# Tuning a nanobody against an archaeal CRM domain-containing protein

The target was a CRM domain-containing protein from Archaea: MTGRTDIFEARKMADKIPKRITNMAKSPDLKVTVRVGKEGLKDSLIEEINDQLKSKEIIKLKLNKGTTKDRDGKKGLVKIVEQETNSKSVFVRGNIAVFWRT

The starting nanobody, numbered sequentially along its chain, was: EVQLVESGGGLVQPGGSLRLSCAASGFPFGYLEMSWVRQAPGKGLEWVATISSNSSSTDYVDSVKGRFTISRDNAKKSLYLQMNSLRAEDTAVYYCARGLSFRRKLGYRGQGTLVTVSS

Predicted complex (target, then binder):
Amino acid sequence: MTGRTDIFEARKMADKIPKRITNMAKSPDLKVTVRVGKEGLKDSLIEEINDQLKSKEIIKLKLNKGTTKDRDGKKGLVKIVEQETNSKSVFVRGNIAVFWRT
Amino acid sequence: EVQLVESGGGLVQPGGSLRLSCAASGFPFGYLEMSWVRQAPGKGLEWVATISSNSSSTDYVDSVKGRFTISRDNAKKSLYLQMNSLRAEDTAVYYCARGLSFRRKLGYRGQGTLVTVSS
């Protein structure tokens, strides 16, 4: 019950994400094209994500093993990517996050 | 809430040393590259140094190479700048910054700490 009446952001994201995009995000054909390594999130990596999103509507990012140690670190990193690339995280599971920009 | 609080500035003679500190909170400090930037009186922001999240990579503007050392302590969520052999042209307000946020105005810096190098 709480999921449908939960905070504005969760409902807003679900309402604005086309089914086509959700399907693409979960597809095994979508390959990881961006990896965050031990040096963390750098300006050059954000630049690369922006460049990919110019030609690809959707990208898949992987946090390499050891990059984050807790859930708050991962959530914070995902939020920073959204902010810096003007994108939405449409799928986050384990060390995988998928971002979409129209 | 993201906070970056710089400290350790002051008045020092040419040739002297200072160590700046930055306390970070409200974001995943240990997973982001971090930078020091400075603003001399009447000038724009100048990048000074950057350090990767695990400290394996550092870089410096040419004018401070060999004199300044950037470091971090991820357990304490702190960034540091050791400044040696200080010169008058190092006089500036120094800010710590997330490596990404100085371009995006995400509240990436505090009020800064003033370093004055003068006889």

All structures and outcomes here were computed, so every verdict reflects a prediction and not a measured affinity.

## The loops around target Asp43 and Glu39

The first candidate combined E33D in CDR1 with R104L in CDR3. Nanobody Glu33 lay against target Lys42 and hydrogen-bonded to the backbone of target Asp43, despite their like charges, while nanobody Arg104 formed a salt bridge with target Glu84. Predicted binding was greatly reduced, and the starting design remained the current lead. The variant could not be placed reliably on the target. Aspartate has less reach than glutamate and leucine cannot form a salt bridge, so either change could have been responsible.

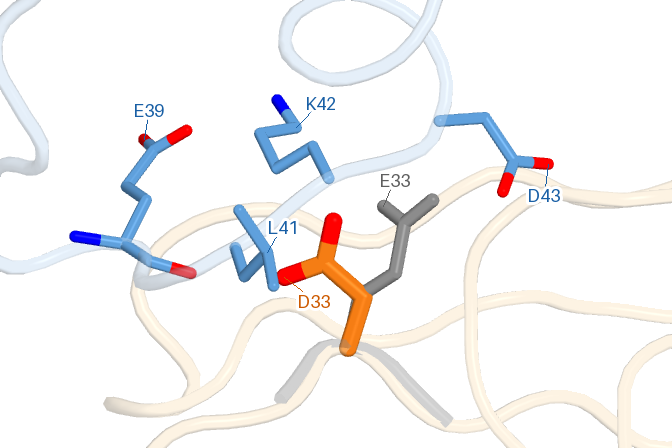
E33D laid onto the earlier pose, with the old side chain in gray, the new one in orange and target Glu39, Leu41, Lys42 and Asp43 in blue. These views use one predicted model apiece and draw its polar contacts as dashes; only those that persist from model to model count as bonds in the text.

L100S replaced a CDR3 leucine that touched target Leu41, Lys42, Asp43, Ile46 and Glu84 and hydrogen-bonded to Asp43 through its backbone. The modelled interaction got stronger, making this the current lead. Ser100 gave up the packing but kept the backbone bond and added another hydrogen bond to target Asp43. Elsewhere, nanobody Lys105 gained a salt bridge to target Glu84, and Glu33 lost a backbone bond to target Leu41. The new polar contacts may have outweighed the losses.

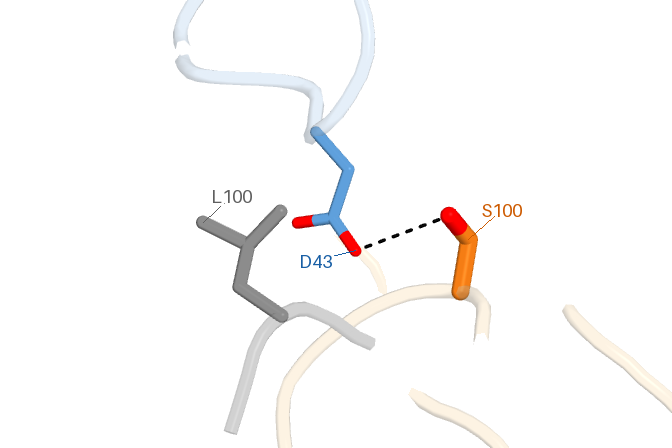
L100S beside target Asp43, with the old nanobody laid onto the new pose.

In CDR2, S53A removed the hydroxyl from a serine that hydrogen-bonded to the backbone of target Lys38, Glu39 and Gly40. Predicted binding improved, and the substitution was carried forward. Ala53 rested against target Glu39 and made a backbone-to-backbone hydrogen bond with it, although the nanobody's Lys105 salt bridge disappeared. A methyl group probably fitted closely against this loop without the cost of stripping water from a hydroxyl.

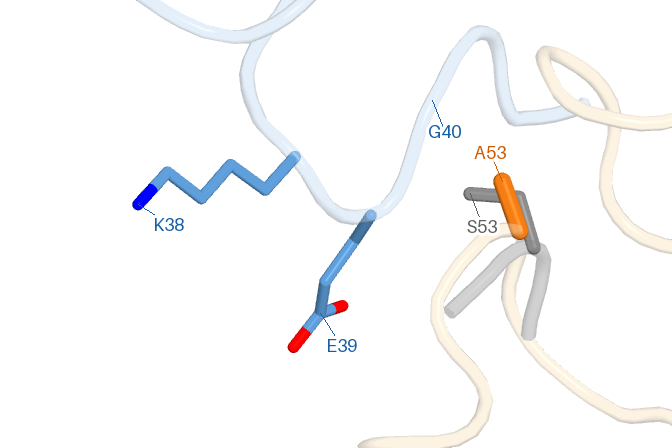
S53A beside target Lys38, Glu39 and Gly40.

E33D was next paired with L106S. Nanobody Glu33 still touched target Lys42 and the Asp43 backbone, whereas Leu106 in CDR3 had no lasting contact. The modelled interaction became far weaker, and the pair was dropped. No dependable binding arrangement emerged. Shortening the contacting residue was the likelier cause, though an effect of Ser106 on the shape of CDR3 could not be excluded.

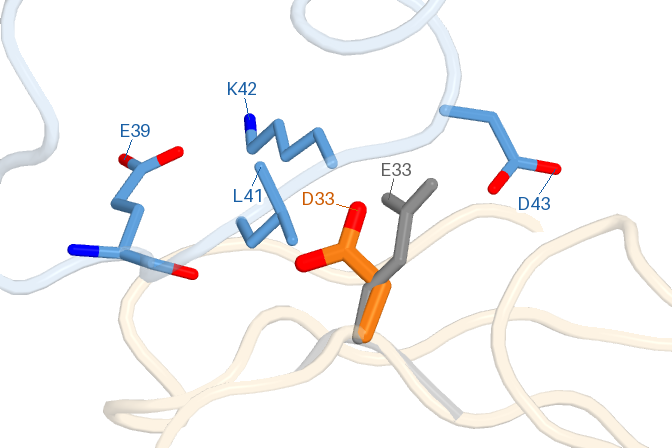
E33D laid onto the earlier pose, near target Leu41, Lys42 and Asp43.

## The target's Lys38 loop and Glu84 helix

Another candidate carried N54Q and Y108K. Asn54 in CDR2 lay against target Lys38 and Glu39, and Tyr108 in CDR3 only grazed target Gln83 and Glu84. Together the substitutions were expected to hurt, so neither was kept. Gln54 touched target Lys38 and made a backbone bond with it, but neither it nor Ala53 packed against target Glu39 any longer. Lys108 found no steady partner. The longer glutamine may have shifted CDR2 along the target loop.

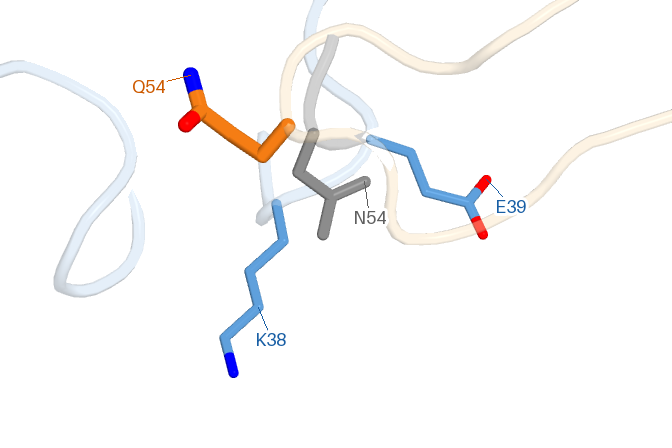
N54Q beside target Lys38 and Glu39.

A53W put the largest side chain where the nanobody's alanine sat against target Glu39, bonded backbone to backbone. Predicted binding fell sharply, and alanine stayed. The complex could not be modelled with confidence. Hydrogen-bonded backbones lie close together, which probably left no room for an indole ring.

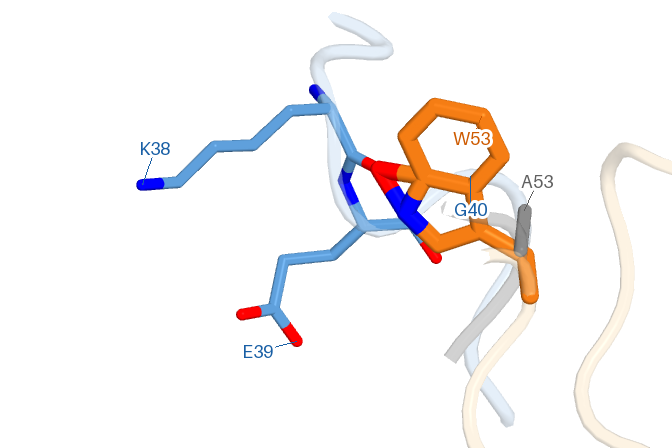
A53W with target Lys38, Glu39 and Gly40.

R104Y exchanged the CDR3 arginine that leaned on target Glu84 and formed a salt bridge with it. The modelled interaction weakened, and the current lead stood. Tyr104 made no persistent contact. Because this substitution came alone, it suggested that a flexible, positive side chain suited this acidic surface better than a neutral ring.

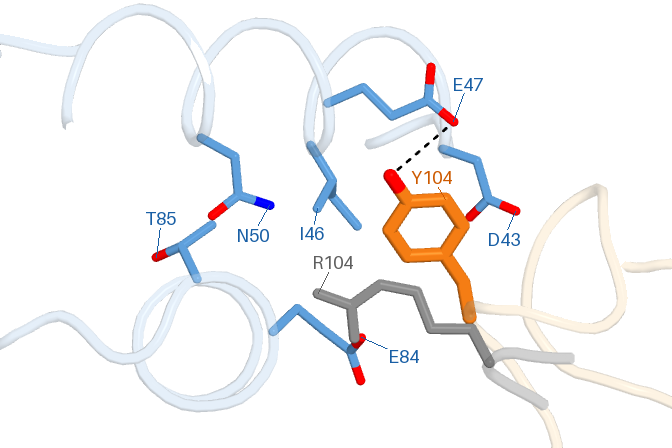
R104Y among target Asp43, Ile46, Glu47 and Glu84.

A53K placed a positive charge on the CDR2 residue that packed against target Glu39 and bonded to its backbone. This was expected to hurt badly and was not adopted. No reliable pose was found. Although lysine could in principle pair with glutamate, size seemed to matter more here: serine and alanine were accommodated, while lysine and tryptophan were not.

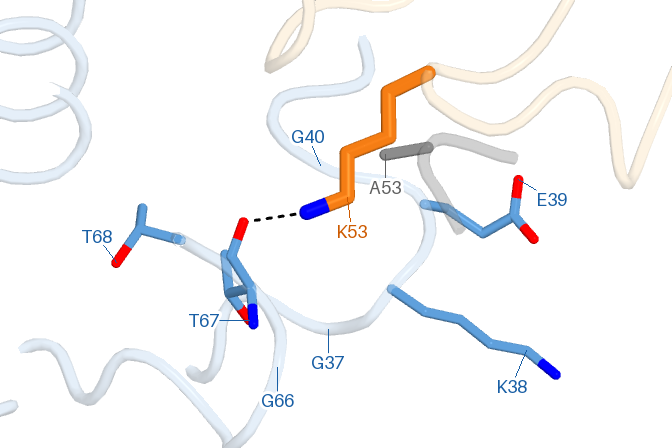
A53K near target Lys38, Glu39, Gly40, Thr67 and Thr68.

## Contacts with target Leu41, Ile80 and their neighbours

L32M, S52T, R98K and G99K came together. On the nanobody, Leu32 touched target Leu41 and Ile80, Ser52 touched target Glu39, Arg98 lay against target Ile80, and Gly99 brushed target Asp43. Predicted binding was reduced, and the set was discarded.

Met32 kept the same partners, Thr52 added target Lys42, Lys98 traded its packing for a salt bridge to target Glu84, and Lys99 made only glancing contacts. Nanobody Glu33 regained its backbone bond to target Leu41, but Ser100 and Ser101 in CDR3 each lost a hydrogen bond to target Asp43. That loss may have outweighed the gains, though no single substitution could be blamed.

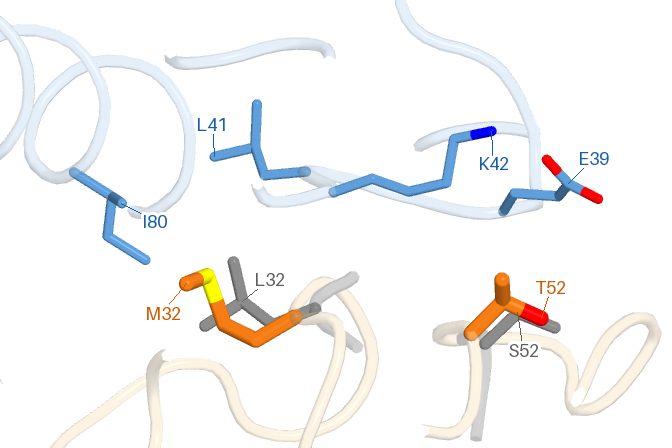
L32M and S52T with target Glu39, Leu41, Lys42 and Ile80.

The next candidate combined L32F, E33F, S100A and R104N. In CDR1, Leu32 contacted target Leu41 and Ile80, and Glu33 contacted target Lys42 and Asp43. In CDR3, Ser100 hydrogen-bonded to target Asp43 and Arg104 paired with target Glu84. The modelled interaction was much weaker, leaving the current lead in place. Without a trustworthy pose, the cause was uncertain, but removing several polar contacts while adding two bulky rings plausibly spoiled the fit.

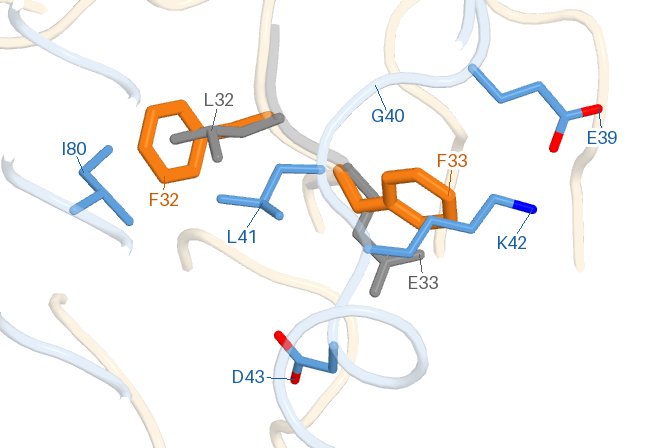
E33F and L32F laid onto the earlier pose, near target Leu41, Lys42, Asp43 and Ile80.

R98A trimmed the CDR3 arginine that rested on target Ile80. Predicted binding declined, so arginine was retained. Ala98 made no steady contact, and new packing between nanobody Leu106 and target Glu84 did not compensate. Arginine's long side chain probably served as a packing surface, a role easily overlooked in a charged residue.

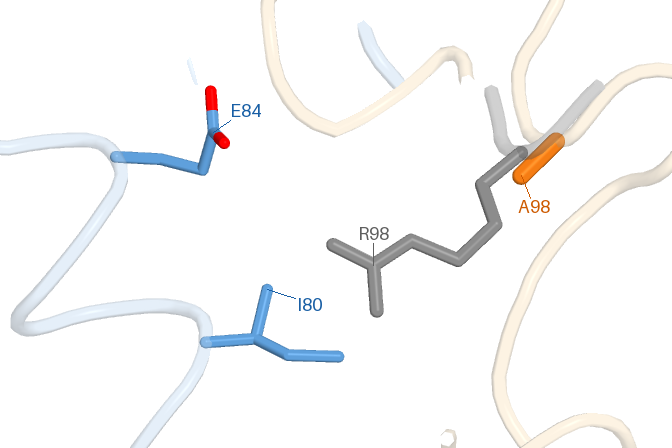
R98A beside target Ile80 and Glu84.

S52H introduced a ring at the CDR2 serine that touched target Glu39. The substitution was expected to hurt and was left behind. His52 lay against target Lys42 instead, while nanobody Ala53 and Asn54 lost their packing on target Glu39 and Ser56 lost its hydrogen bond to it. One larger residue had apparently displaced its neighbours from their shared partner.

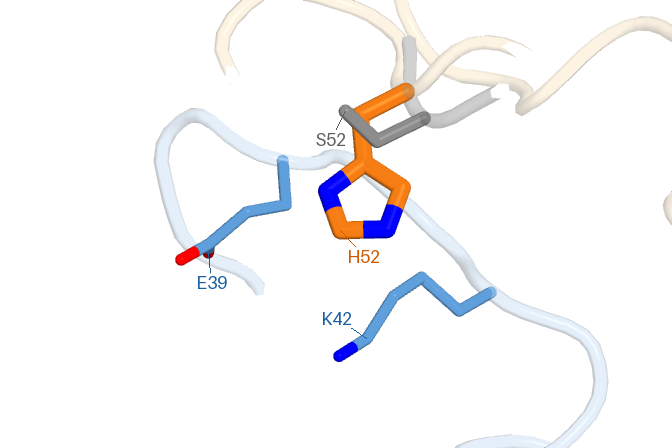
S52H with target Glu39 and Lys42.

Y31H and L32T changed adjacent CDR1 residues. Tyr31 packed against target Thr67, Thr68, Gly73 and Leu77 and hydrogen-bonded to the backbones of target Leu41 and Lys69, while Leu32 covered target Leu41 and Ile80. Predicted binding dropped steeply, and both were rejected. The nanobody had no well-defined placement. Both substitutions made side chains smaller and more polar, which likely suited this partly hydrophobic patch poorly.

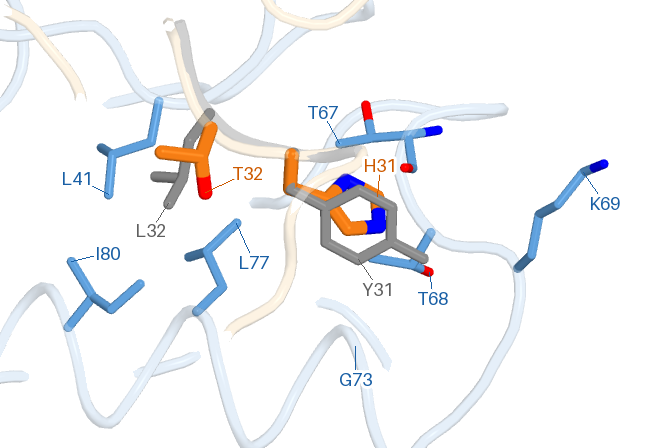
Y31H and L32T laid onto the earlier pose, near target Leu41, Thr68, Gly73, Leu77 and Ile80.

E33D then appeared with K105R. Nanobody Glu33 touched target Lys42 and the Asp43 backbone, and Lys105 had no stable partner. Although both charges were preserved, the modelled interaction got far weaker and the current lead was kept. Again no pose was convincing. E33D was never tested alone, but the same result with three different companions suggested that glutamate's extra length mattered.

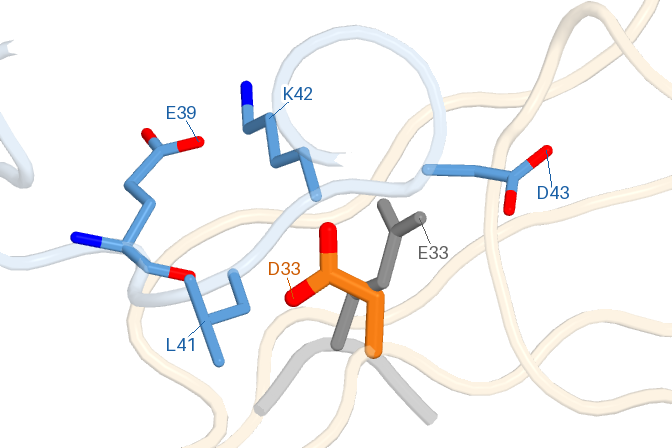
E33D with target Glu39, Leu41, Lys42 and Asp43.

L32F and G99Q enlarged two nanobody residues: the leucine lying on target Leu41 and Ile80, and the glycine that skimmed target Asp43. The pair was expected to hurt severely and went no further. New contacts could not be assigned with confidence. A rigid phenyl ring may have crowded a site that accommodated leucine or flexible methionine, although Gln99 could also have contributed.

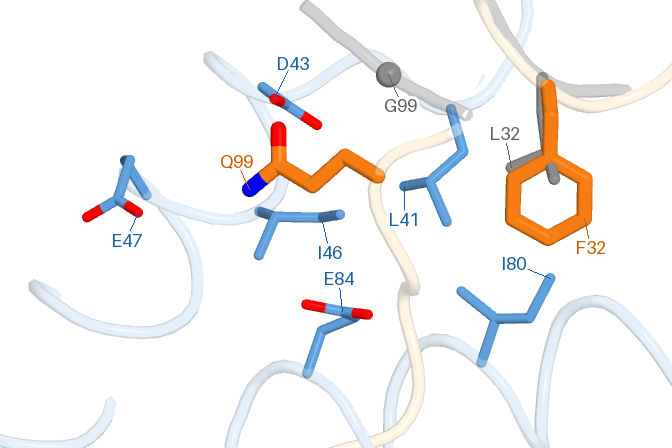
L32F and G99Q laid onto the earlier pose, near target Leu41, Asp43, Ile46 and Ile80.

## CDR1 and CDR3 against the target helices

Y31L was combined with N54D. Nanobody Tyr31 touched target Thr67, Thr68, Gly73 and Leu77 and bonded to the Leu41 and Lys69 backbones, while Asn54 in CDR2 touched target Lys38 and Glu39. Predicted binding improved, and this candidate became the current lead.

Leu31 kept the packing and the backbone bond to target Leu41, losing only the bond to target Lys69. Asp54 kept both partners and added a backbone bond to target Lys38. Hydrophobic packing thus seemed sufficient at position 31, and a negative charge may have suited position 54 beside the target lysine, but their contributions could not be separated.

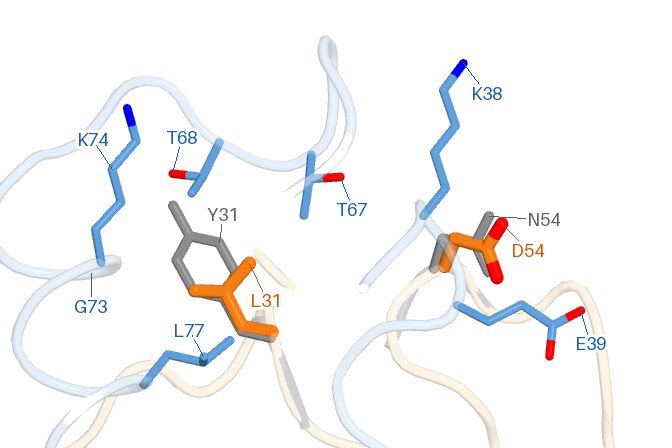
Y31L and N54D with target Lys38, Glu39, Thr67, Thr68, Gly73 and Leu77.

G99Y, S100R, L106Q and Y108L all fell in CDR3. Gly99 scarcely reached target Asp43, Ser100 hydrogen-bonded to it, and Leu106 and Tyr108 had no lasting contacts. The modelled interaction grew stronger, and all four were carried forward.

Tyr99 packed against target Ile46, Ile80 and Glu84. Arg100 kept the backbone bond to target Asp43 and lay against that residue, and nanobody Arg104 gained contact with target Ile46. Gln106 only grazed target Gln83 and Glu84, and Leu108 had no steady partner. A ring covering the two isoleucines and a positive charge near the aspartate were both plausible reasons, though neither was tested separately.

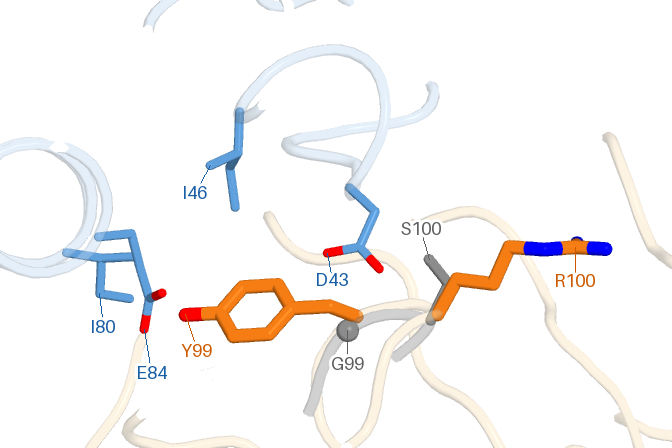
G99Y and S100R with target Asp43, Ile46, Ile80 and Glu84.

G30K added a side chain to a CDR1 glycine that had no regular contact with the target. Predicted binding was essentially unchanged, so glycine stayed. Lys30 formed a salt bridge with target Asp70, but Leu31 lost contact with target Thr68, and nanobody Asp54 and Arg100 lost their backbone bonds to target Lys38 and Asp43, respectively. The gain and the losses appeared to cancel.

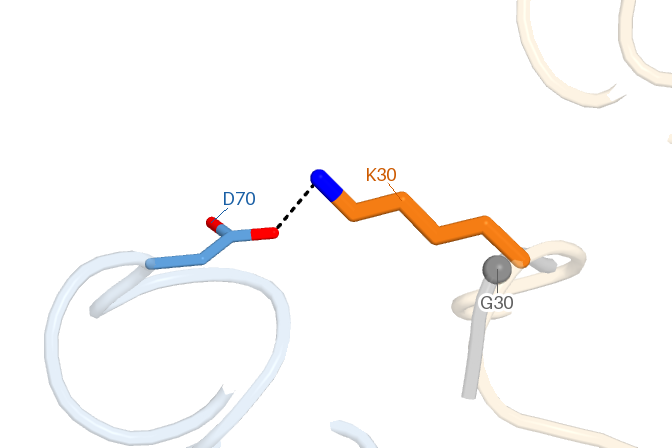
G30K beside target Asp70.

L31H and Y99H placed histidine in two nanobody loops. Leu31 touched target Thr68, Gly73 and Leu77 and bonded to the Leu41 backbone, while Tyr99 covered target Ile46, Ile80 and Glu84. Predicted binding was greatly reduced, and the current lead held. The nanobody adopted a different pose, with His31 making no steady contact and His99 just brushing target Glu82. The polar histidines probably could not replace the hydrophobic packing at one or both sites.

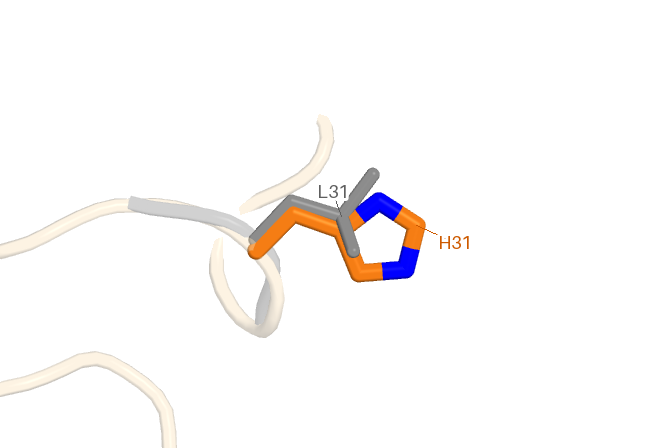
L31H, with the old nanobody laid onto the new pose.

## The interface as a whole

The best design carried Y31L, S53A, N54D, G99Y, L100R (by way of serine), L106Q and Y108L. Its predicted binding was greatly improved over the start, although confidence in the modelled interface was only moderate.

Its sequence was: EVQLVESGGGLVQPGGSLRLSCAASGFPFGLLEMSWVRQAPGKGLEWVATISADSSSTDYVDSVKGRFTISRDNAKKSLYLQMNSLRAEDTAVYYCARYRSFRRKQGLRGQGTLVTVSS

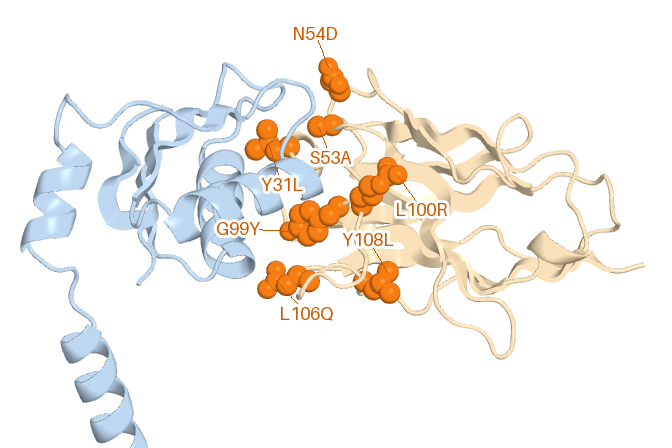
The final complex, with the target in pale blue, the nanobody in pale orange and the side chains that differ from the start as orange spheres.

The predictions favored hydrophobic cover for target Leu41, Ile46, Leu77 and Ile80, supplied by nanobody Pro28, Leu31, Leu32 and Tyr99, and preferred arginine to alanine at position 98. Along the target stretch from Lys38 to Asp43, they favored a close approach with backbone hydrogen bonds. On the nanobody, that meant small residues at 52 and 53, a short polar or acidic residue at 54, serine at 56 and the full length of glutamate at 33. Position 100 accepted different side chains while its backbone bonded to target Asp43. Arginine was favored at 104, where it ended up forming salt bridges with target Asp43 and Glu47.

The predictions argued against bulk at nanobody positions 52 and 53 and against removing the charge at 104. On evidence from combined substitutions only, they also disfavored aspartate at 33, phenylalanine or threonine at 32, and histidine at 31 or 99. A new salt bridge brought no predicted benefit when existing hydrogen bonds to target Asp43 were lost along with it.